# Mutating a minibinder against a Salinibacter DUF6884 protein

The target is a DUF6884 domain-containing protein from Salinibacter sp. 10B.

Target sequence: MTKRVALVSCVKSKQLRSARAADLYTSPLFLGFRAYAEAVADEWFILSAKHGLLAPGDVVAPYETTLNKAGVAERRRWAERVQEQLLEVLTPGSDVVILAGQRYREHLVPFLRELGHSVAIPLEGLQMGQQLQWLNAWREGSILHN

Starting binder sequence: MDKEKMKSIYERAKNDPEFGKMMFSYPDDLIDEDGEEINYSDEMLDLMDEFLEFYYYEYILPQ

All structures and binding effects described here are computed predictions, not experimental findings.

## Trial 1

Predicted binding by the p.Met6Phe/p.Ser25Gly variant resembles that of the starting design, which remains the running best. Binder Met6, in helix 1, has no lasting contact with the target, and loop residue Ser25 only grazes target Gln127. That peripheral placement may explain the tie, though the variant cannot be positioned reliably enough to check.

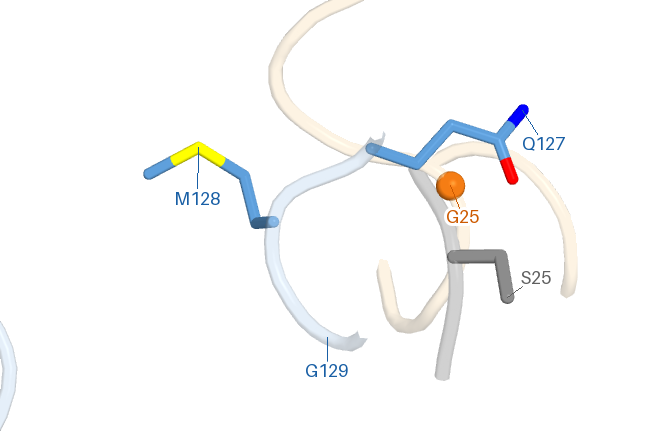
The p.Ser25Gly site near target Gln127, Met128 and Gly129, with the old side chain gray, the new residue orange and target residues blue. Each close-up shows one of several predicted models, with close polar atoms joined by dashes; the description keeps to bonds found in a majority of the models.

## Trial 2

With p.Glu37Phe/p.Leu61Lys, the binder is predicted to hold the target more firmly. Binder loop residue Glu37 forms a salt bridge with target Arg75 but sits near the like charge of target Glu106. Phe37 instead lies against target Arg75, Gln102, Arg103 and Glu106. A neutral ring plausibly suits the aliphatic stems of these polar side chains while removing the repulsion. Binder position 61 only skims target Asn136 before and after.

The pose also shifts. Binder Tyr26 gains contacts with target Ser9, Leu29 and Gly101, while binder Asp28 loses its salt bridge to target Arg105. This trial alone cannot divide the credit, and both mutations carry forward.

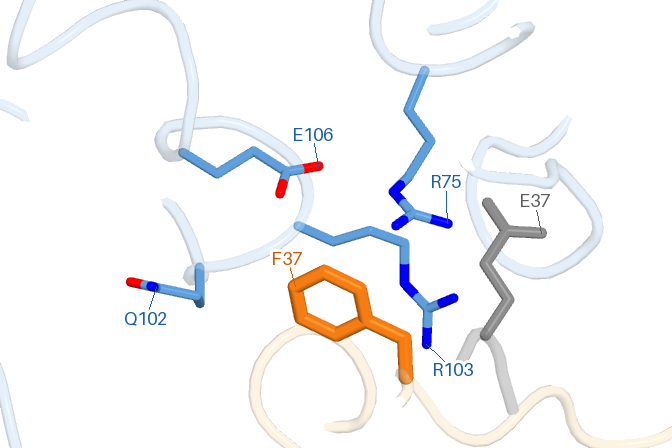
The p.Glu37Phe site among target Arg75, Gln102, Arg103 and Glu106.

## Trial 3

With p.Tyr26Pro/p.Asn39Asp in place, modelled binding is far weaker than for the running best. Both positions lie in the binder's long loop. Tyr26 hydrogen-bonds to target Ser9 and rests on target Leu29 and Gly101, while Asn39 meets target Asn68 and Lys69 and hydrogen-bonds to target Arg103. The variant has no dependable pose. Proline removes the aromatic ring and constrains the backbone, and aspartate adds a charge, so either could be responsible.

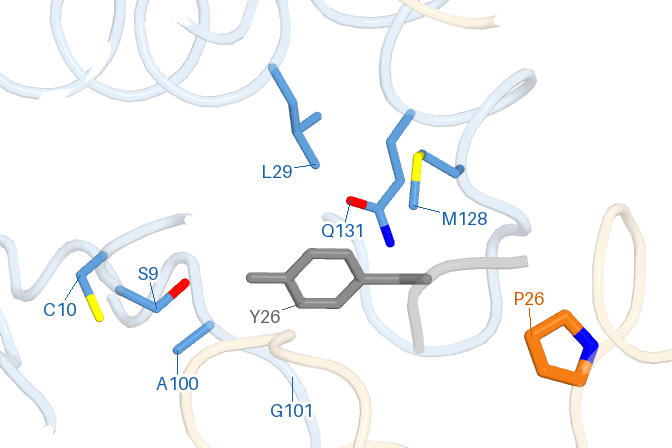
The p.Tyr26Pro site near target Ser9, Leu29, Gly101 and Met128.

## Trial 4

Computed binding by the p.Tyr26Phe/p.Asp29Asn variant trails that of the running best. Binder Phe26 keeps the ring but lacks the hydroxyl that reaches target Ser9. In the same loop, Asp29 hydrogen-bonds to the backbone of target Gln102, and neutral asparagine would be a weaker acceptor. Either loss might matter, but the variant's placement is too uncertain to tell.

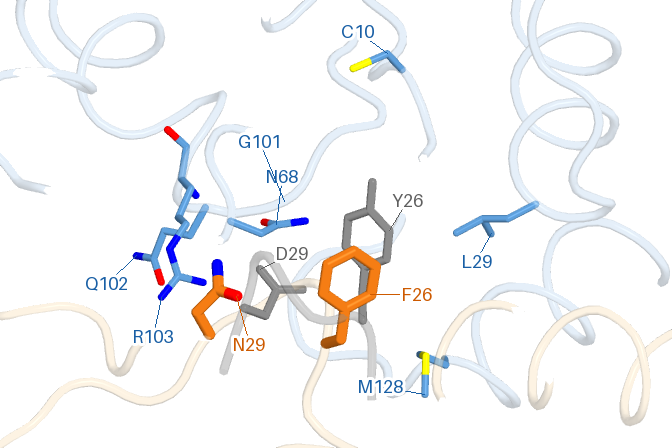
The p.Tyr26Phe/p.Asp29Asn sites with target Leu29, Gly101, Gln102 and Arg103.

## Trial 5

With p.Phe37Glu, the binder is expected to hold the target less firmly. This reversion removes the ring from target Arg75, Gln102, Arg103 and Glu106, and no reliable pose emerges. Because binder Lys61 stays, the comparison isolates a benefit from Phe37.

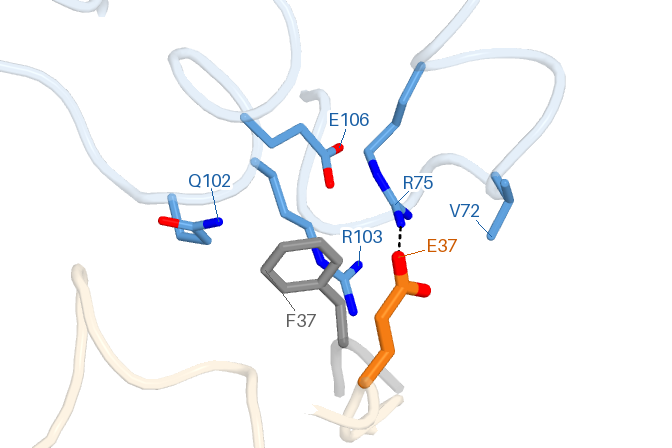
The p.Phe37Glu site with target Val72, Arg75, Gln102, Arg103 and Glu106.

## Trial 6

With p.Tyr26Met in place, predicted binding is weaker than for the running best. Methionine is hydrophobic, but offers neither a flat ring for target Leu29 and Gly101 nor a hydroxyl for target Ser9. Its own contacts are unresolved, yet this single mutation suggests that a flexible, greasy side chain is not enough at this loop position.

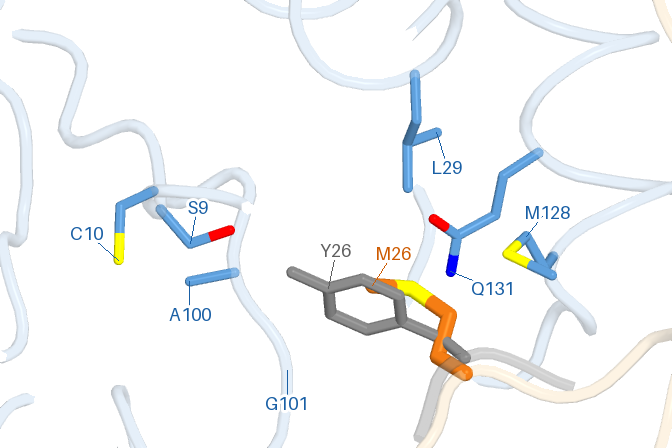
The p.Tyr26Met site beside target Ser9, Leu29, Gly101 and Met128.

## Trial 7

Modelled binding by the p.Phe37Asp variant falls behind that of the running best. Binder Asp37 trades the ring's broad packing for a salt bridge with target Arg75. Elsewhere in the loop, binder Asp28 regains its pairing with target Arg105 but loses a main-chain hydrogen bond to target Gln102. Charge pairing apparently does not make up for the lost fit.

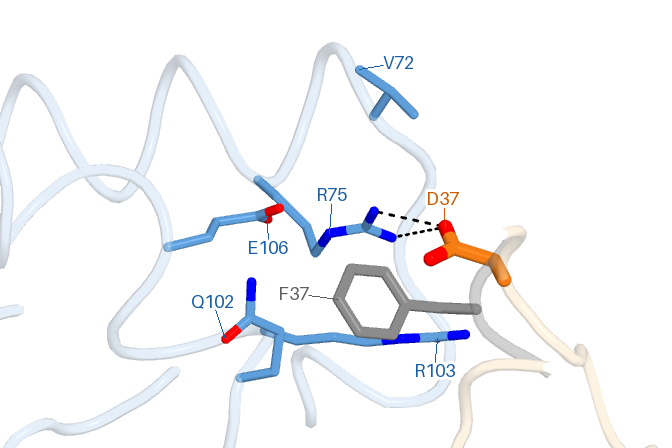
The p.Phe37Asp site facing target Arg75, Gln102, Arg103 and Glu106.

## Trial 8

With p.Asp28Lys/p.Tyr55Glu, the binder is predicted to hold the target far less firmly. Binder Asp28 nestles against target Gly101, Arg103 and Tyr104, makes main-chain hydrogen bonds with target Gln102 and Arg103, and forms a salt bridge with that arginine. Lysine would probably be repelled there. In binder helix 3, Glu55 also removes the ring covering target Gly129. The variant cannot be placed with confidence, and the two effects cannot be separated.

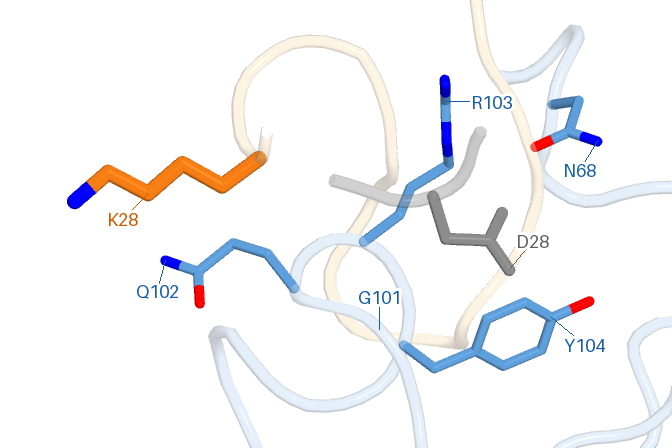
The p.Asp28Lys site near target Gly101, Gln102, Arg103 and Tyr104.

## Trial 9

With p.Leu52Glu in place, computed binding is stronger than for the running best, and the mutation carries forward. Leu52, in binder helix 3, contacts target Met128 and Leu132. Glu52 still touches target Met128, reaches target Pro28 and hydrogen-bonds to the backbone of target Leu29. Binder Phe51 also settles against target Met128.

Target Pro28 and Leu29 begin a helix, where free backbone NH groups typically welcome a carboxylate. Glutamate likely caps that helix while its methylenes preserve some packing.

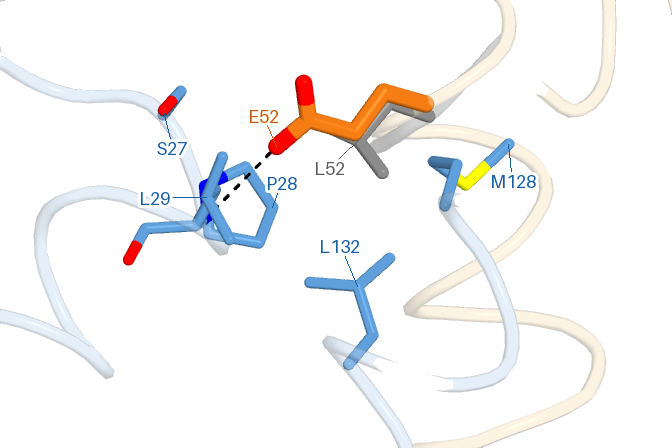
The p.Leu52Glu site with target Ser27, Pro28, Leu29, Met128 and Leu132.

## Trial 10

Predicted binding by the p.Phe37Glu variant trails that of the new running best. Binder Glu37 forms salt bridges with target Arg75 and Arg103, but the ring's packing is gone, as are backbone hydrogen bonds from binder Pro27 and Asp28 to target Arg103. The phenylalanine may therefore help seat the rest of the loop.

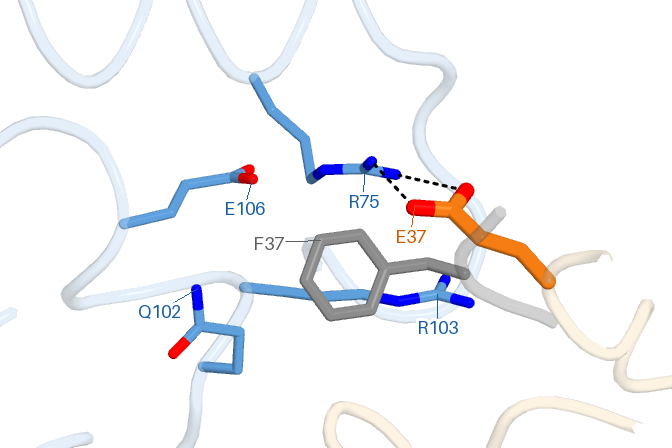
The p.Phe37Glu site among target Arg75, Gln102, Arg103 and Glu106.

## Trial 11

With p.Leu30Ser, the modelled binder holds the target less firmly. Binder Leu30 only brushes target Arg103, whereas Ser30 hydrogen-bonds to it. The surrounding loop gains some contacts but loses others, including binder Tyr26 against target Leu29 and the backbone hydrogen bond from binder Pro27 to target Arg103. The rearrangement seems to cost more than the new bonds return.

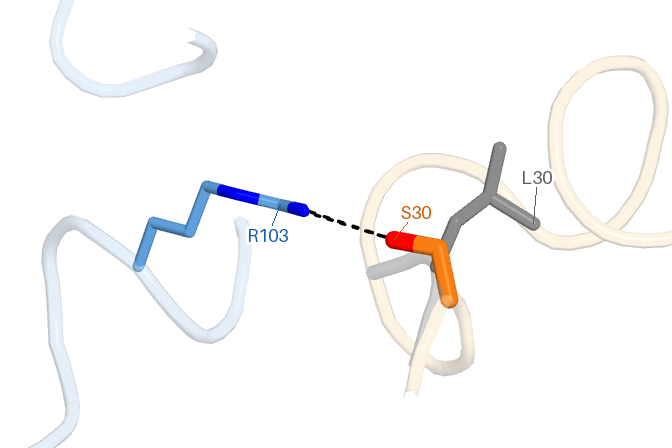
The p.Leu30Ser site beside target Arg103.

## Trial 12

With p.Phe24Gly/p.Glu52Trp in place, binding is expected to be far weaker than for the running best. Phe24, in binder helix 2, shares a main-chain hydrogen bond with target Met128. Glycine could keep that bond but may loosen the helix. Binder Trp52 puts a bulky ring in place of the carboxylate that engages target Leu29. Without a trustworthy pose, both explanations remain tentative.

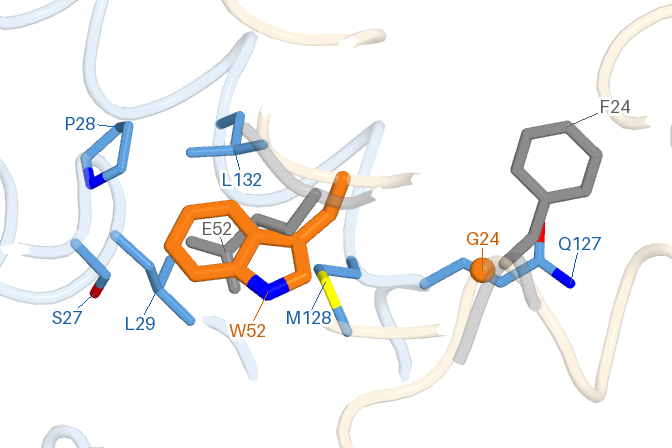
The p.Phe24Gly/p.Glu52Trp sites near target Pro28, Leu29, Met128 and Leu132.

## Trial 13

Computed binding by the p.Ser25Ala variant lags far behind that of the running best. Binder Ser25 makes only glancing contact with target Met128, and Ala25 has no persistent partner, so the contacts do not explain the size of the loss. Since glycine is tolerated alongside another mutation in trial 1, the loop might need a conformation that alanine disfavors.

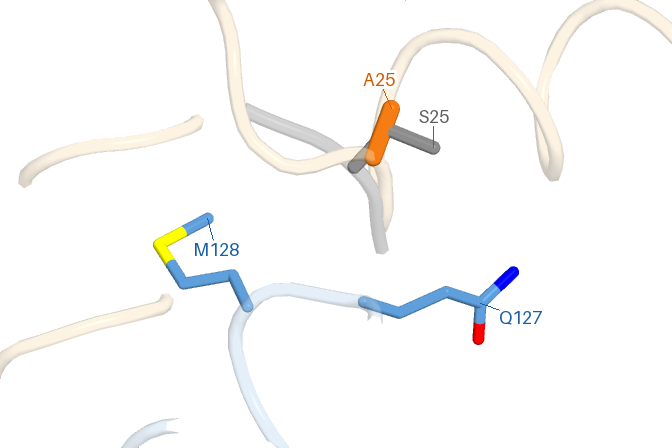
The p.Ser25Ala site next to target Gln127 and Met128.

## Trial 14

With p.Glu36Gln/p.Phe51Gly, the binder is predicted to hold the target much less firmly. Binder loop residue Glu36 scarcely reaches target Val72, while binder Phe51 lies against target Met128. Glycine removes that ring and may destabilize helix 3, making it the likelier cause. However, neither mutation is tested alone, and the variant's pose is uncertain.

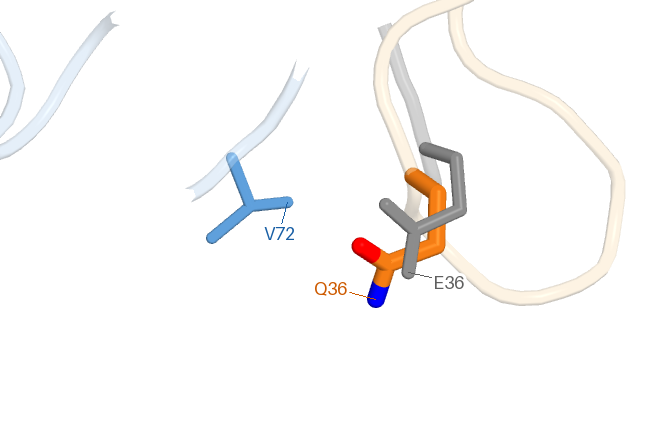
The p.Glu36Gln site near target Val72.

## Trial 15

With p.Ile31Leu/p.Tyr57Phe in place, modelled binding is far stronger than for the running best, and both mutations carry forward. Binder loop position 31 just grazes target Gln102 with either side chain. In binder helix 3, Tyr57 lightly touches target Pro28, and Phe57 makes no sustained contact. These contacts do not account for the gain. Binder Asp28 does recover its packing and salt bridge with target Arg103, so an indirect effect on the loop is possible.

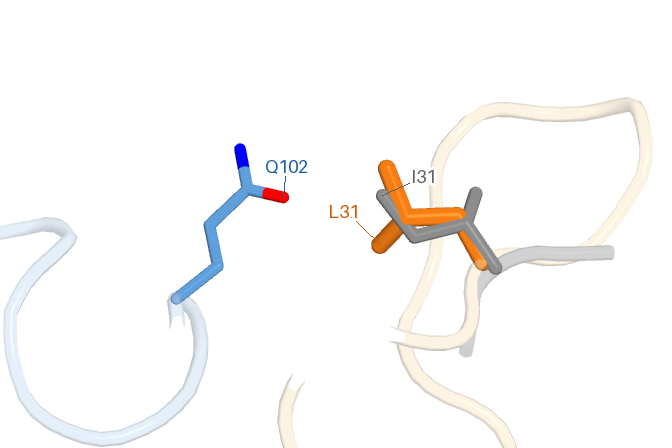
The p.Ile31Leu site beside target Gln102.

## Trial 16

Predicted binding by the p.Phe37Glu variant falls far short of that of the new running best. Binder Glu37 again offers a salt bridge to target Arg75 in place of the ring's packing. Despite some gains elsewhere, binder Asp28 loses its salt bridge to target Arg103, and binder Asn39 comes away from target Asn68 and Lys69. This further suggests that Phe37 supports the loop's other contacts.

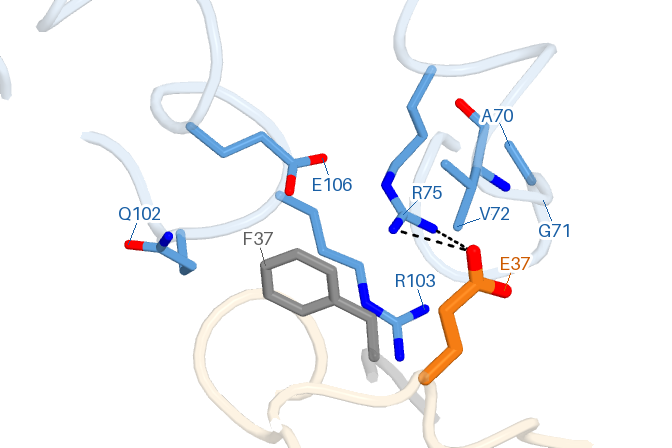
The p.Phe37Glu site surrounded by target Val72, Arg75, Gln102, Arg103 and Glu106.

## Trial 17

With p.Phe37Tyr/p.Leu45Ile, the binder is computed to hold the target far less firmly. Binder Tyr37 keeps the ring's packing partners and adds hydrogen bonds to target Glu106 and the backbone of target Gln102. In binder helix 3, Ile45 stays on target Lys12 but exchanges target Asn68 for Lys69. Meanwhile, binder Tyr26 loses contact with target Met128 and Gln131. The added hydroxyl may displace the loop, or the beta-branched isoleucine may disturb the helix, and this pairing cannot distinguish them.

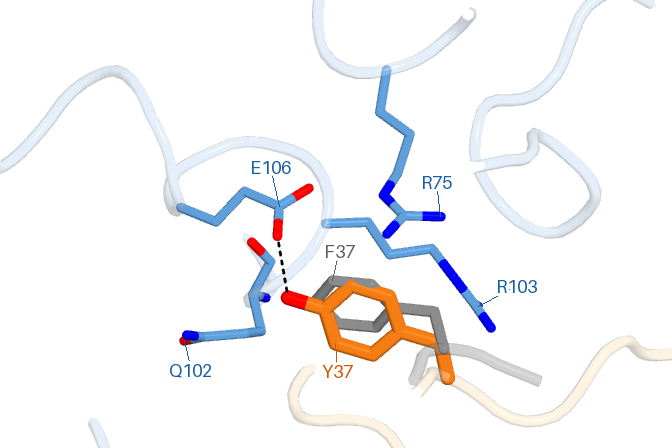
The p.Phe37Tyr site with target Arg75, Gln102, Arg103 and Glu106.

## The overall best design

The best design comes from trial 15 and carries p.Ile31Leu/p.Glu37Phe/p.Leu52Glu/p.Tyr57Phe/p.Leu61Lys. Its predicted binding is far stronger than that of the starting design, and its interface is modelled with confidence.

Final binder sequence: MDKEKMKSIYERAKNDPEFGKMMFSYPDDLLDEDGEFINYSDEMLDLMDEFEEFYYFEYIKPQ

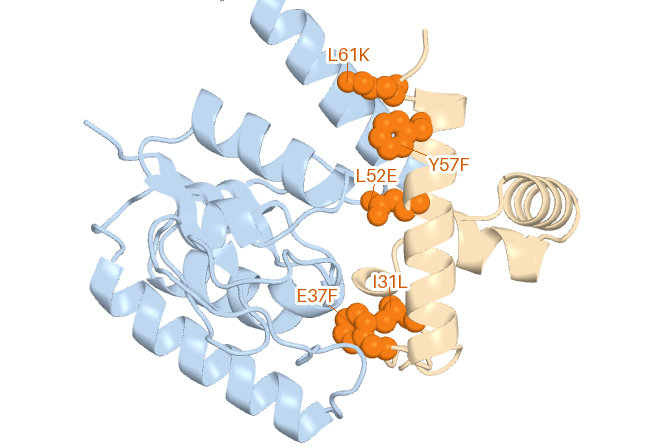
The whole final complex, with the target pale blue, the binder pale orange and side chains that differ from the start as orange spheres.

## What this target wants from a binder

The predictions favor a loop fitted closely around target Arg103. The best-supported choice is phenylalanine at binder position 37, lying across target Arg75, Gln102, Arg103 and Glu106. Acids appear better placed at binder positions 28 and 29, which pair with target Arg103 and Arg105, while binder Asn39 supplies a neutral hydrogen-bonding amide. None of those three is tested alone.

Around target Leu29 and Met128, the predictions favor tyrosine at binder position 26 and glutamate at 52, where a carboxylate can meet the target backbone. Binder Phe51, Tyr55, Tyr56 and Ile60 provide hydrophobic cover along the target helix from Met128 to Asn136, and binder Asp42 and Asp46 pair with target Lys69 and Lys12. The models also favor keeping binder Ser25, Leu30 and the Leu31 and Phe57 pair, despite their sparse contacts.

In the binder, the predictions argue against an acid at 37, methionine at 26, alanine at 25 and serine at 30. Paired mutations also caution against lysine at 28, proline at 26 and glycine in place of helical Phe24 or Phe51. An added salt bridge or hydrogen bond seems worthwhile only when the loop keeps its packing and backbone contacts.